Interviewer: An arginine in a target loop lies between the antibody's heavy and light chains. The target is a helix-turn-helix domain-containing protein from Corynebacterium: MTDLLTEEELAQELRRSRRTVQRWRLQGKELPCHMKVGNSIFYRRDDVDTWFDEQVKKFREIKYAD

The starting antibody Fv is: VH: QVQLQESGPGLVKPSETLSLTCTVSGGSINRLIYTWGWIRQPPGKGLEWIGSIYYEGRTDYNPSLKSRVTISVDTSKNQFSLKMNSMTAADTAVYYCARLRVRLNFDEPPSESYDFDYWGQGTLVTVSS VL: QSALTQPPSVSGAPGQRVAISCTGSSANIGAGNEVHWYQQLPRTAPKLLIYGNSYRPSGVPDRFSGSQSGTSASLVITGLQPEDEADYFCQSSDNSLNALVFGTGTKVTVL

A model of the two together, with the target as the first chain:
Amino acid sequence: MTDLLTEEELAQELRRSRRTVQRWRLQGKELPCHMKVGNSIFYRRDDVDTWFDEQVKKFREIKYAD
Amino acid sequence: QVQLQESGPGLVKPSETLSLTCTVSGGSINRLIYTWGWIRQPPGKGLEWIGSIYYEGRTDYNPSLKSRVTISVDTSKNQFSLKMNSMTAADTAVYYCARLRVRLNFDEPPSESYDFDYWGQGTLVTVSS
Amino acid sequence: QSALTQPPSVSGAPGQRVAISCTGSSANIGAGNEVHWYQQLPRTAPKLLIYGNSYRPSGVPDRFSGSQSGTSASLVITGLQPEDEADYFCQSSDNSLNALVFGTGTKVTVL
Repeated sequence: MTDLLTEEELAQELRRSRRTVQRWRLQGKELPCHMKVGNSIFYRRDDVDTWFDEQVKKFREIKYAD
Repeated sequence: QVQLQESGPGLVKPSETLSLTCTVSGGSINRLIYTWGWIRQPPGKGLEWIGSIYYEGRTDYNPSLKSRVTISVDTSKNQFSLKMNSMTAADTAVYYCARLRVRLNFDEPPSESYDFDYWGQGTLVTVSS
Repeated sequence: QSALTQPPSVSGAPGQRVAISCTGSSANIGAGNEVHWYQQLPRTAPKLLIYGNSYRPSGVPDRFSGSQSGTSASLVITGLQPEDEADYFCQSSDNSLNALVFGTGTKVTVL
């Protein structure tokens, strides 16, 4: 069973406020894949981990590109 | 909850190599959003970042120490290690291991921010004849 | 010279307000690099107190607040308590030194 994160828990891992993560989601900014259960937003741990790894790799490509 | 513990000798002779290990428990070391660092603090003085390592082996070193520092990681043991060559009395300090969390900013120019969110208890290393 | 300079000590009576400055340069705080703050109680490891200039981790009382302006940052403690007596360090990245740097440290004394 994959662990699920609430939007508040994801915000804590991003070191951002929940409001910021909500704003990013509504603005269409790239975030981990989410799922809706009723009126609630959840994120799978595996999707969050994959997304973080991708963000670090993207950053390295931008910063160290010549 | 993530916990870090330093281990290694507390006494090192001048000119010899310090070797310390940090064991990570209560959490996975296999994330790129974390990097794993060593910091030192001479008695009664401030903090100095020594260097950091990602689980895949990429390192960042304080340029002032880079010539004599090697940091390595063993993901199978959930551990990372510090070697520091040519120790002198000036290297006497409490040595901490810590987890650093990476915060990325993709604005131009792109940048990284690091904070140290979990620390080990520290181990005193004395350099003495 | 240290990249981030702090006053060596500040003091206040219980219930008072103290502020700790962290003075940097265009190579660190002035370049937009975030400031983090650590509390180090006597004979203990540092503990993250403030991150990203002004965010409090879970468990840190709201009497601790951080801010940044220009090339400097500030940590404010209101309602000072005896248990706040500790050393406090700011921390950032320095683009010229290509290193993570800590401030010189400030001892807070509760009178």

How do we read the results?

Designer: Structures and outcomes alike are computed predictions, not measurements. H: and L: mark the binder's heavy and light chains, each numbered sequentially; unprefixed residues are the target's. That arginine is Arg15. Each mutant is compared with the parent sequence, the best design so far.

Interviewer: Suppose H:p.Tyr54Thr and L:p.Tyr51Phe are present. Does the antibody become a poorer binder?

Designer: No, it is predicted to be about as good. H:Tyr54 only grazes Arg60, so threonine has little to lose. Without its hydroxyl, framework residue L:51 loosens against Arg15. The binder repositions, and H:Arg31 trades Asp49 for Asp46 and Asp53, perhaps compensating.

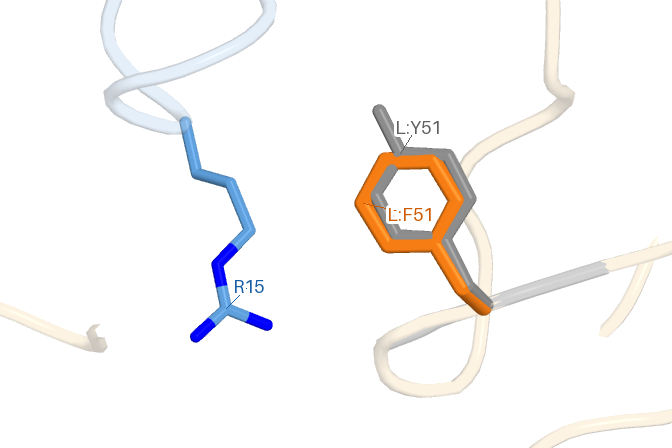
L:p.Tyr51Phe near Arg15, with the old binder overlaid on the new pose, the old side chain gray, the new orange and target residues blue. Throughout, dashed lines are the polar contacts of just the one model drawn; some don't hold up in repeat predictions, and the text doesn't count them.

Interviewer: If H:p.Ile33Gly and H:p.Asn105Ile are the only differences, does binding remain the same?

Designer: No, predicted binding decreases. In CDR-H1, H:Ile33 rests against Phe52, while H:Asn105 in CDR-H3 skims Phe59. Glycine removes a hydrophobic side chain and adds flexibility, a plausible cost, but the mutant cannot be placed reliably, so its contacts are unknown.

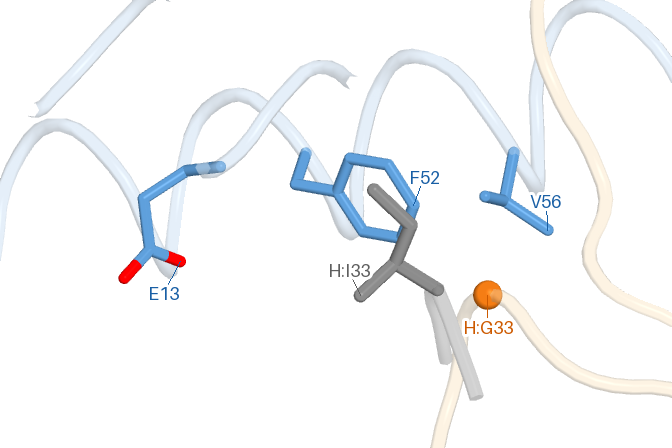
H:p.Ile33Gly with Glu13, Phe52 and Val56.

Interviewer: Is it true that H:p.Tyr54Glu and H:p.Arg103Tyr leave binding unaffected?

Designer: No, modelled binding rises. H:Arg103 hydrogen-bonds to the Arg15 backbone but puts positive charge near Arg16. Tyrosine lies against both arginines without that repulsion, which may help. H:Glu54 still only brushes Arg60. In the altered pose, H:Glu56 pairs with Lys57 and H:Leu104 makes a backbone hydrogen bond to Arg16. Both changes enter the parent sequence.

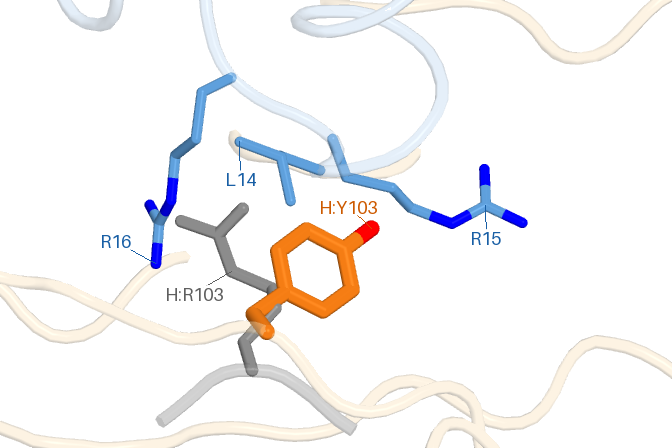
H:p.Arg103Tyr with Leu14, Arg15 and Arg16.

Interviewer: Is the mutant with H:p.Arg31Asn and H:p.Arg101Leu predicted to bind more strongly?

Designer: No, it appears comparable. Asparagine gives up the salt bridges to Asp49 and Asp53. Leucine loses a hydrogen bond to the Glu13 backbone but stays against Arg15 without repelling it. Losses and relief may cancel.

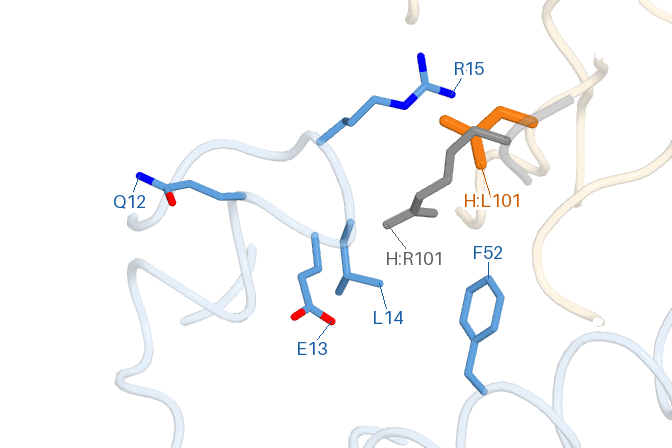
H:p.Arg101Leu with Glu13, Arg15 and Phe52.

Interviewer: Suppose we have H:p.Asn105Gly and H:p.Glu112Asp. Is this a poorer binder?

Designer: Yes, in the prediction. At H:112 in CDR-H3, the shorter aspartate pairs with Lys63 instead of Arg60. Glycine keeps only a faint contact with Arg16, and H:Tyr103 leaves Arg15. A more flexible loop could be responsible, but neither change is isolated.

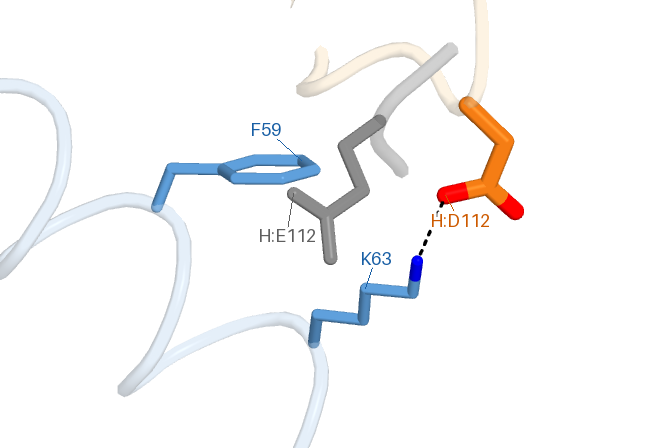
H:p.Glu112Asp with Phe59 and Lys63, the old binder overlaid on the new pose.

Interviewer: With only H:p.Ile33Tyr and H:p.Phe106Trp, does binding stay the same?

Designer: No, it is expected to decrease. H:Tyr33 keeps Phe52 and adds a backbone hydrogen bond to Asp53. H:Phe106 nestles among Trp24, Lys29, Trp51, Gln55 and Phe59, whereas tryptophan lies along Lys58, Phe59 and Ile62. The binder moves and H:Glu56 loses Lys57, so the larger side chains may not fit the previous arrangement.

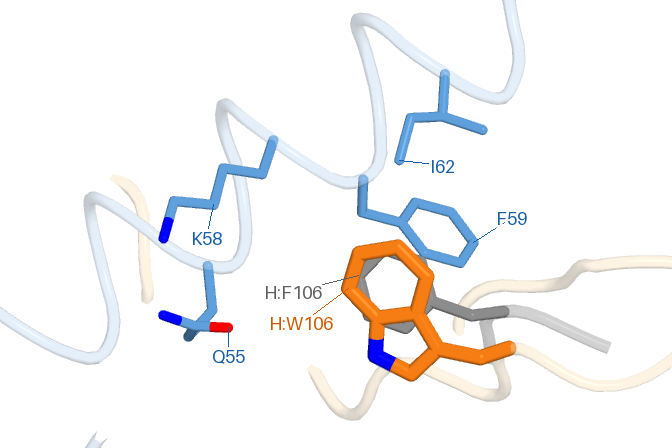
H:p.Phe106Trp with Lys58, Phe59 and Ile62, the old binder overlaid on the new pose.

Interviewer: Do H:p.Tyr103Arg and H:p.Leu104Phe leave binding unaffected?

Designer: No, predicted binding drops. Arginine brings positive charge back beside Arg16. Phenylalanine keeps leucine's contacts with Phe52, Val56 and Phe59 but loses Gln55. The binder resettles, drawing H:Arg31 off Asp53 and H:Leu32 off Lys57. The ring may be too bulky for this helix face, though the arginine could contribute.

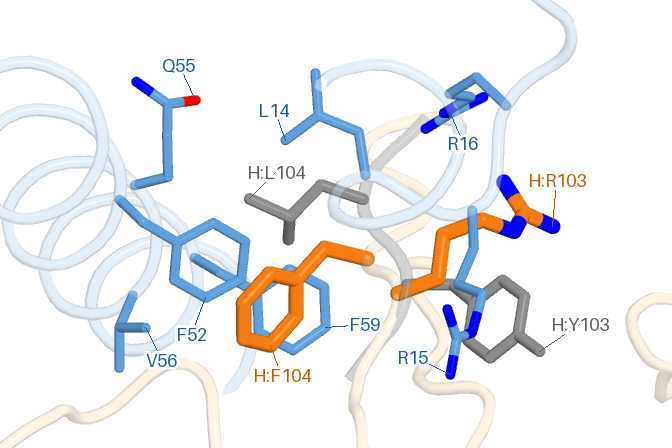
H:p.Leu104Phe and H:p.Tyr103Arg with Arg15, Arg16, Phe52, Val56 and Phe59.

Interviewer: Is the L:p.Tyr51His and L:p.Tyr55Phe mutant predicted to bind more strongly?

Designer: Yes, it appears to. Histidine preserves the Arg15 contact, and L:55 in CDR-L2 goes from skimming Arg16 and Ser17 to resting against Arg15. As the binder reorients, L:Glu34 forms a salt bridge with Arg15 and H:Phe106 reaches Lys58 and Ile62. Rings and a nearby acid plausibly suit the flat, charged end of an arginine. Both changes are carried forward.

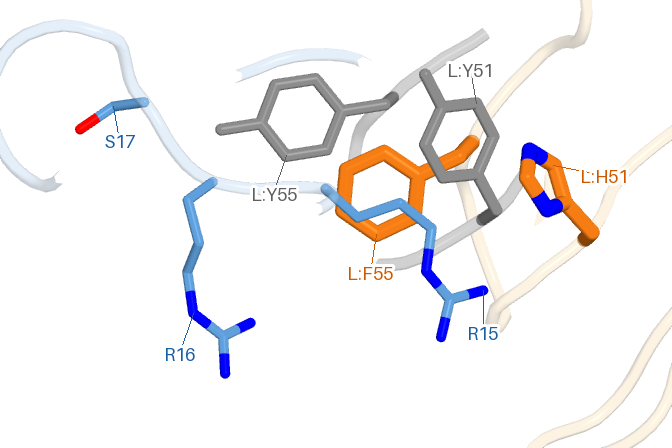
L:p.Tyr55Phe and L:p.Tyr51His with Arg15, Arg16 and Ser17.

Interviewer: Suppose H:p.Arg31Lys and H:p.Arg58Ser are present. Does binding suffer?

Designer: No, it is modelled as about equal. Lysine keeps the Asp49 salt bridge but loses Asp53 and the hydrogen bond to the Asp49 backbone. Serine in CDR-H2 makes no lasting contact, yet removes a positive charge near Arg60, possibly offsetting the loss.

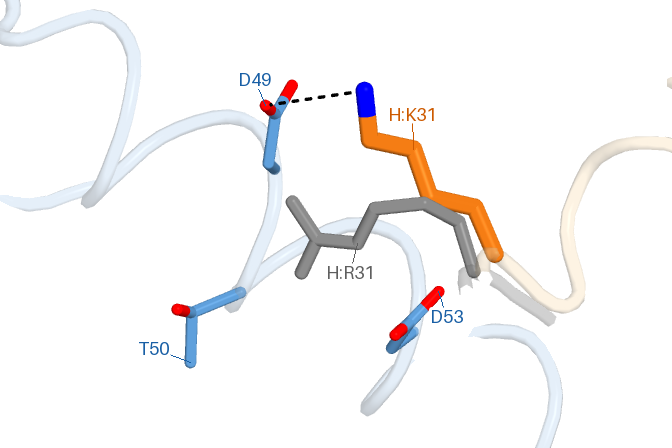
H:p.Arg31Lys with Asp49, Thr50 and Asp53.

Interviewer: If H:p.Thr35Asp and H:p.Leu104Val are the only differences, is binding the same?

Designer: No, predicted binding increases. H:Thr35 in CDR-H1 has no stable partner, whereas aspartate forms a salt bridge with Arg60. Valine retains leucine's contacts with Gln55, Val56 and Phe59. H:Ile33 also meets Asp53, H:Val102 meets Val56, and H:Arg58 meets Tyr64. The new charge pair and a snugger fit could both help. These changes join the parent sequence.

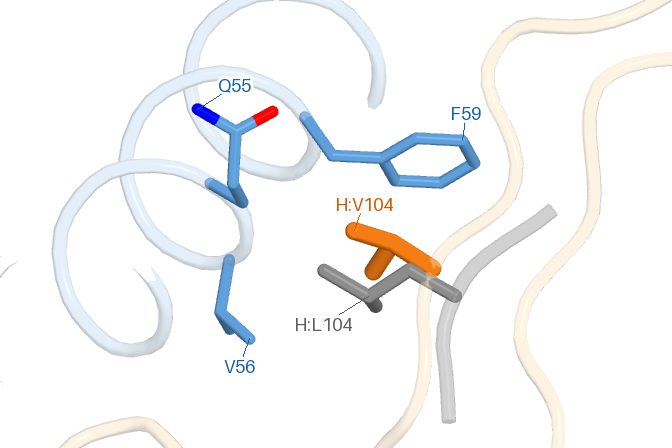
H:p.Leu104Val with Gln55, Val56 and Phe59.

Interviewer: Is it true that L:p.Gly52Val and L:p.Phe55Leu have no effect on binding?

Designer: No, computed binding drops. Valine presses against Arg15, which glycine scarcely reaches, but L:His51 loses its contact there. Leucine keeps Arg15 and gives up Arg16. I infer that aliphatic side chains substitute poorly for rings around these arginines, or that valine crowds the loop.

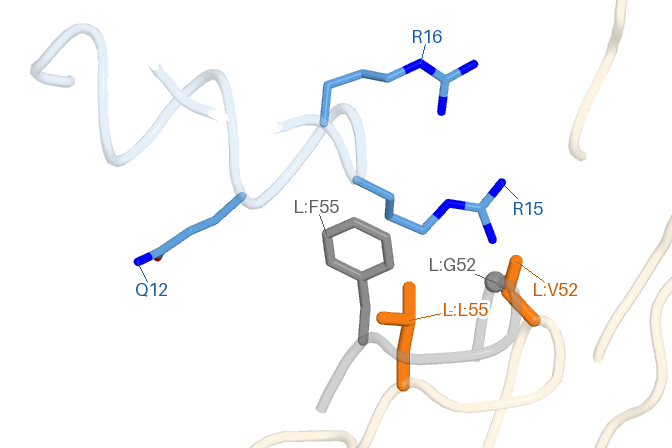
L:p.Phe55Leu and L:p.Gly52Val with Gln12, Arg15 and Arg16.

Interviewer: Are H:p.Val104Leu and H:p.Phe106Tyr together predicted to strengthen binding?

Designer: No, the mutant appears comparable. Leucine covers the same residues as valine. Tyrosine keeps Phe59 but lets go of Gln55 and Lys58, and H:Val102 leaves Val56. Tolerance of leucine hints that H:Asp35 matters more than H:Val104 in the earlier gain, though the tyrosine clouds that comparison.

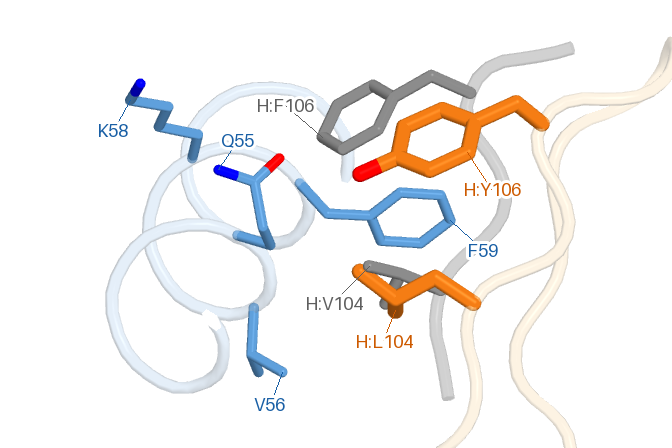
H:p.Val104Leu and H:p.Phe106Tyr with Gln55, Val56, Lys58 and Phe59.

Interviewer: Suppose we take H:p.Glu112Thr and H:p.Tyr114Val. Is the binder poorer?

Designer: No, it is expected to do about as well. Threonine stays against Phe59 but forfeits salt bridges to Arg60 and Lys63, and valine loses tyrosine's glancing contact with Arg60. H:Leu32 and H:Glu54 gain contacts with Arg60, which may make the acid at H:112 dispensable here.

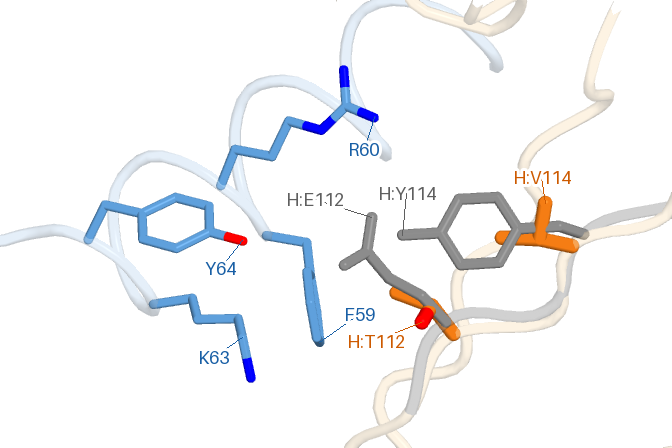
H:p.Glu112Thr and H:p.Tyr114Val with Phe59, Arg60 and Lys63.

Interviewer: If only H:p.Tyr103Arg and H:p.Ser111Ile differ, does binding remain the same?

Designer: Yes, essentially, in the prediction. Arginine still lies against Arg15 despite their like charges, and L:His51 gains a hydrogen bond to Arg15. Isoleucine, like serine, only brushes Phe59. Positive charge at H:103 is therefore not always costly.

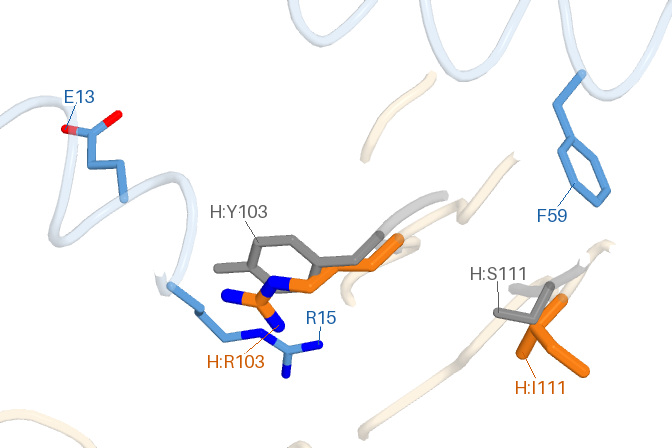
H:p.Tyr103Arg and H:p.Ser111Ile with Glu13, Arg15 and Phe59.

Interviewer: Is binding unaffected by H:p.Arg101Gly and H:p.Tyr103Met?

Designer: Yes, modelled binding is much the same. H:Arg101 now only grazes Phe52, so glycine sacrifices little. Flexible methionine keeps Arg15 and extends to Leu14 and Phe52, while H:Asp115 pairs with Arg15. The added contacts bring no clear gain, but a ring seems optional at H:103.

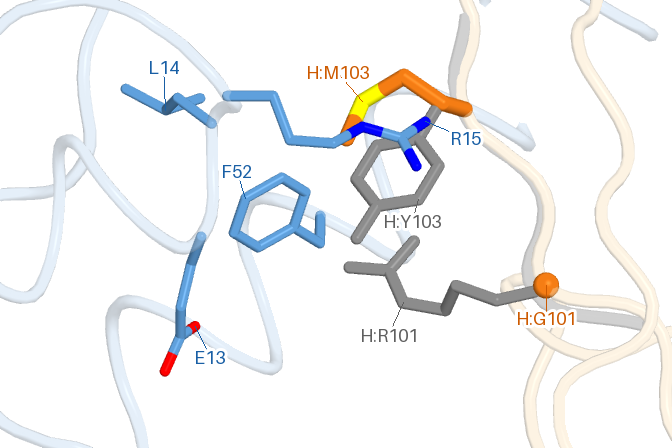
H:p.Tyr103Met and H:p.Arg101Gly with Leu14, Arg15 and Phe52.

Interviewer: Is the mutant with H:p.Arg31Lys and H:p.Tyr103Lys predicted to bind more strongly?

Designer: No, it appears to bind far more weakly. H:Lys31 keeps only the Asp49 salt bridge. H:Lys103 hydrogen-bonds to the Arg15 backbone but sits against the like-charged Arg16. H:Ile33 loses Asp53, and H:Glu54 loses its salt bridge to Arg60. Since H:Lys31 is tolerated alongside H:Ser58, I suspect H:Lys103 or the combination. Charge alone cannot explain it, because arginine can be accommodated at H:103.

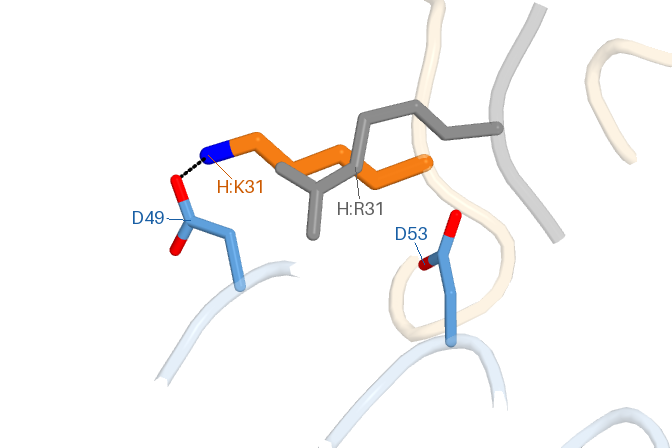
H:p.Arg31Lys with Asp49 and Asp53.

Interviewer: Suppose H:p.Arg101Val and H:p.Tyr103Glu are present. Is this a poorer binder?

Designer: Yes, it is predicted to be poorer. Glutamate keeps the Arg15 contact and adds a salt bridge, while valine makes no lasting contact and H:Ile33 slips off Asp53. The contacts do not fully explain the decline. Stripping water from the acid may cost more than the pairing returns, or valine may disturb the loop.

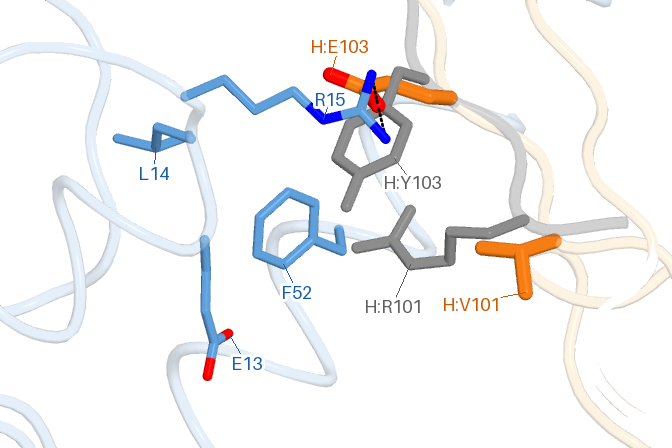
H:p.Tyr103Glu and H:p.Arg101Val with Glu13, Arg15 and Phe52.

Interviewer: Which design comes out best overall?

Designer: The one carrying H:p.Thr35Asp, H:p.Tyr54Glu, H:p.Arg103Tyr, H:p.Leu104Val, L:p.Tyr51His and L:p.Tyr55Phe. It is predicted to bind far better than the start, with moderate confidence in its interface. Its sequence is: VH: QVQLQESGPGLVKPSETLSLTCTVSGGSINRLIYDWGWIRQPPGKGLEWIGSIEYEGRTDYNPSLKSRVTISVDTSKNQFSLKMNSMTAADTAVYYCARLRVYVNFDEPPSESYDFDYWGQGTLVTVSS VL: QSALTQPPSVSGAPGQRVAISCTGSSANIGAGNEVHWYQQLPRTAPKLLIHGNSFRPSGVPDRFSGSQSGTSASLVITGLQPEDEADYFCQSSDNSLNALVFGTGTKVTVL

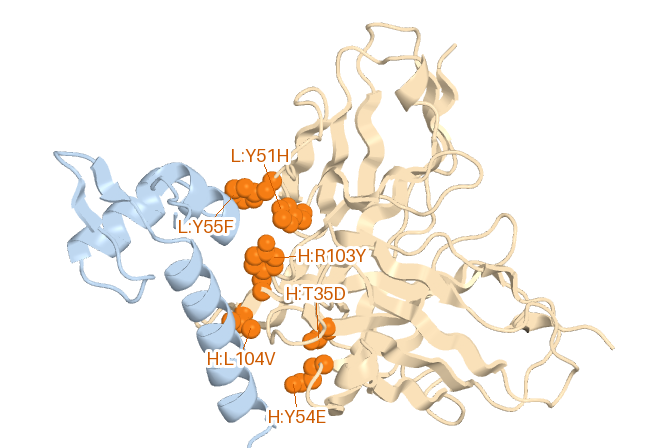
The whole final complex, with the target pale blue, the binder pale orange and side chains differing from the start as orange spheres.

Interviewer: What does this target want from a binder?

Designer: The predictions favor surrounding Arg15 with rings at L:His51, L:Phe55 and H:Tyr103, with L:Glu34 supplying the opposite charge and H:Asp107 pairing with Arg16. Along the helix, they favor moderately sized hydrophobic side chains: H:Ile33 against Phe52, H:Leu32 against Val56, valine or leucine at H:104, and H:Phe106 against Phe59. Arg60 suits acids at H:35 and H:54. H:Arg31 complements Asp49 and Asp53, although it and H:Glu112 appear replaceable in some pairings.

Because the changes come in pairs, the cautions are tentative. The predictions disfavor glycine or tyrosine at H:33, larger rings at H:104 or H:106 such as H:Phe104 and H:Trp106, H:Gly105 with H:Asp112, and L:Val52 with L:Leu55. They also argue against lysine or glutamate at H:103, even though glutamate adds a salt bridge.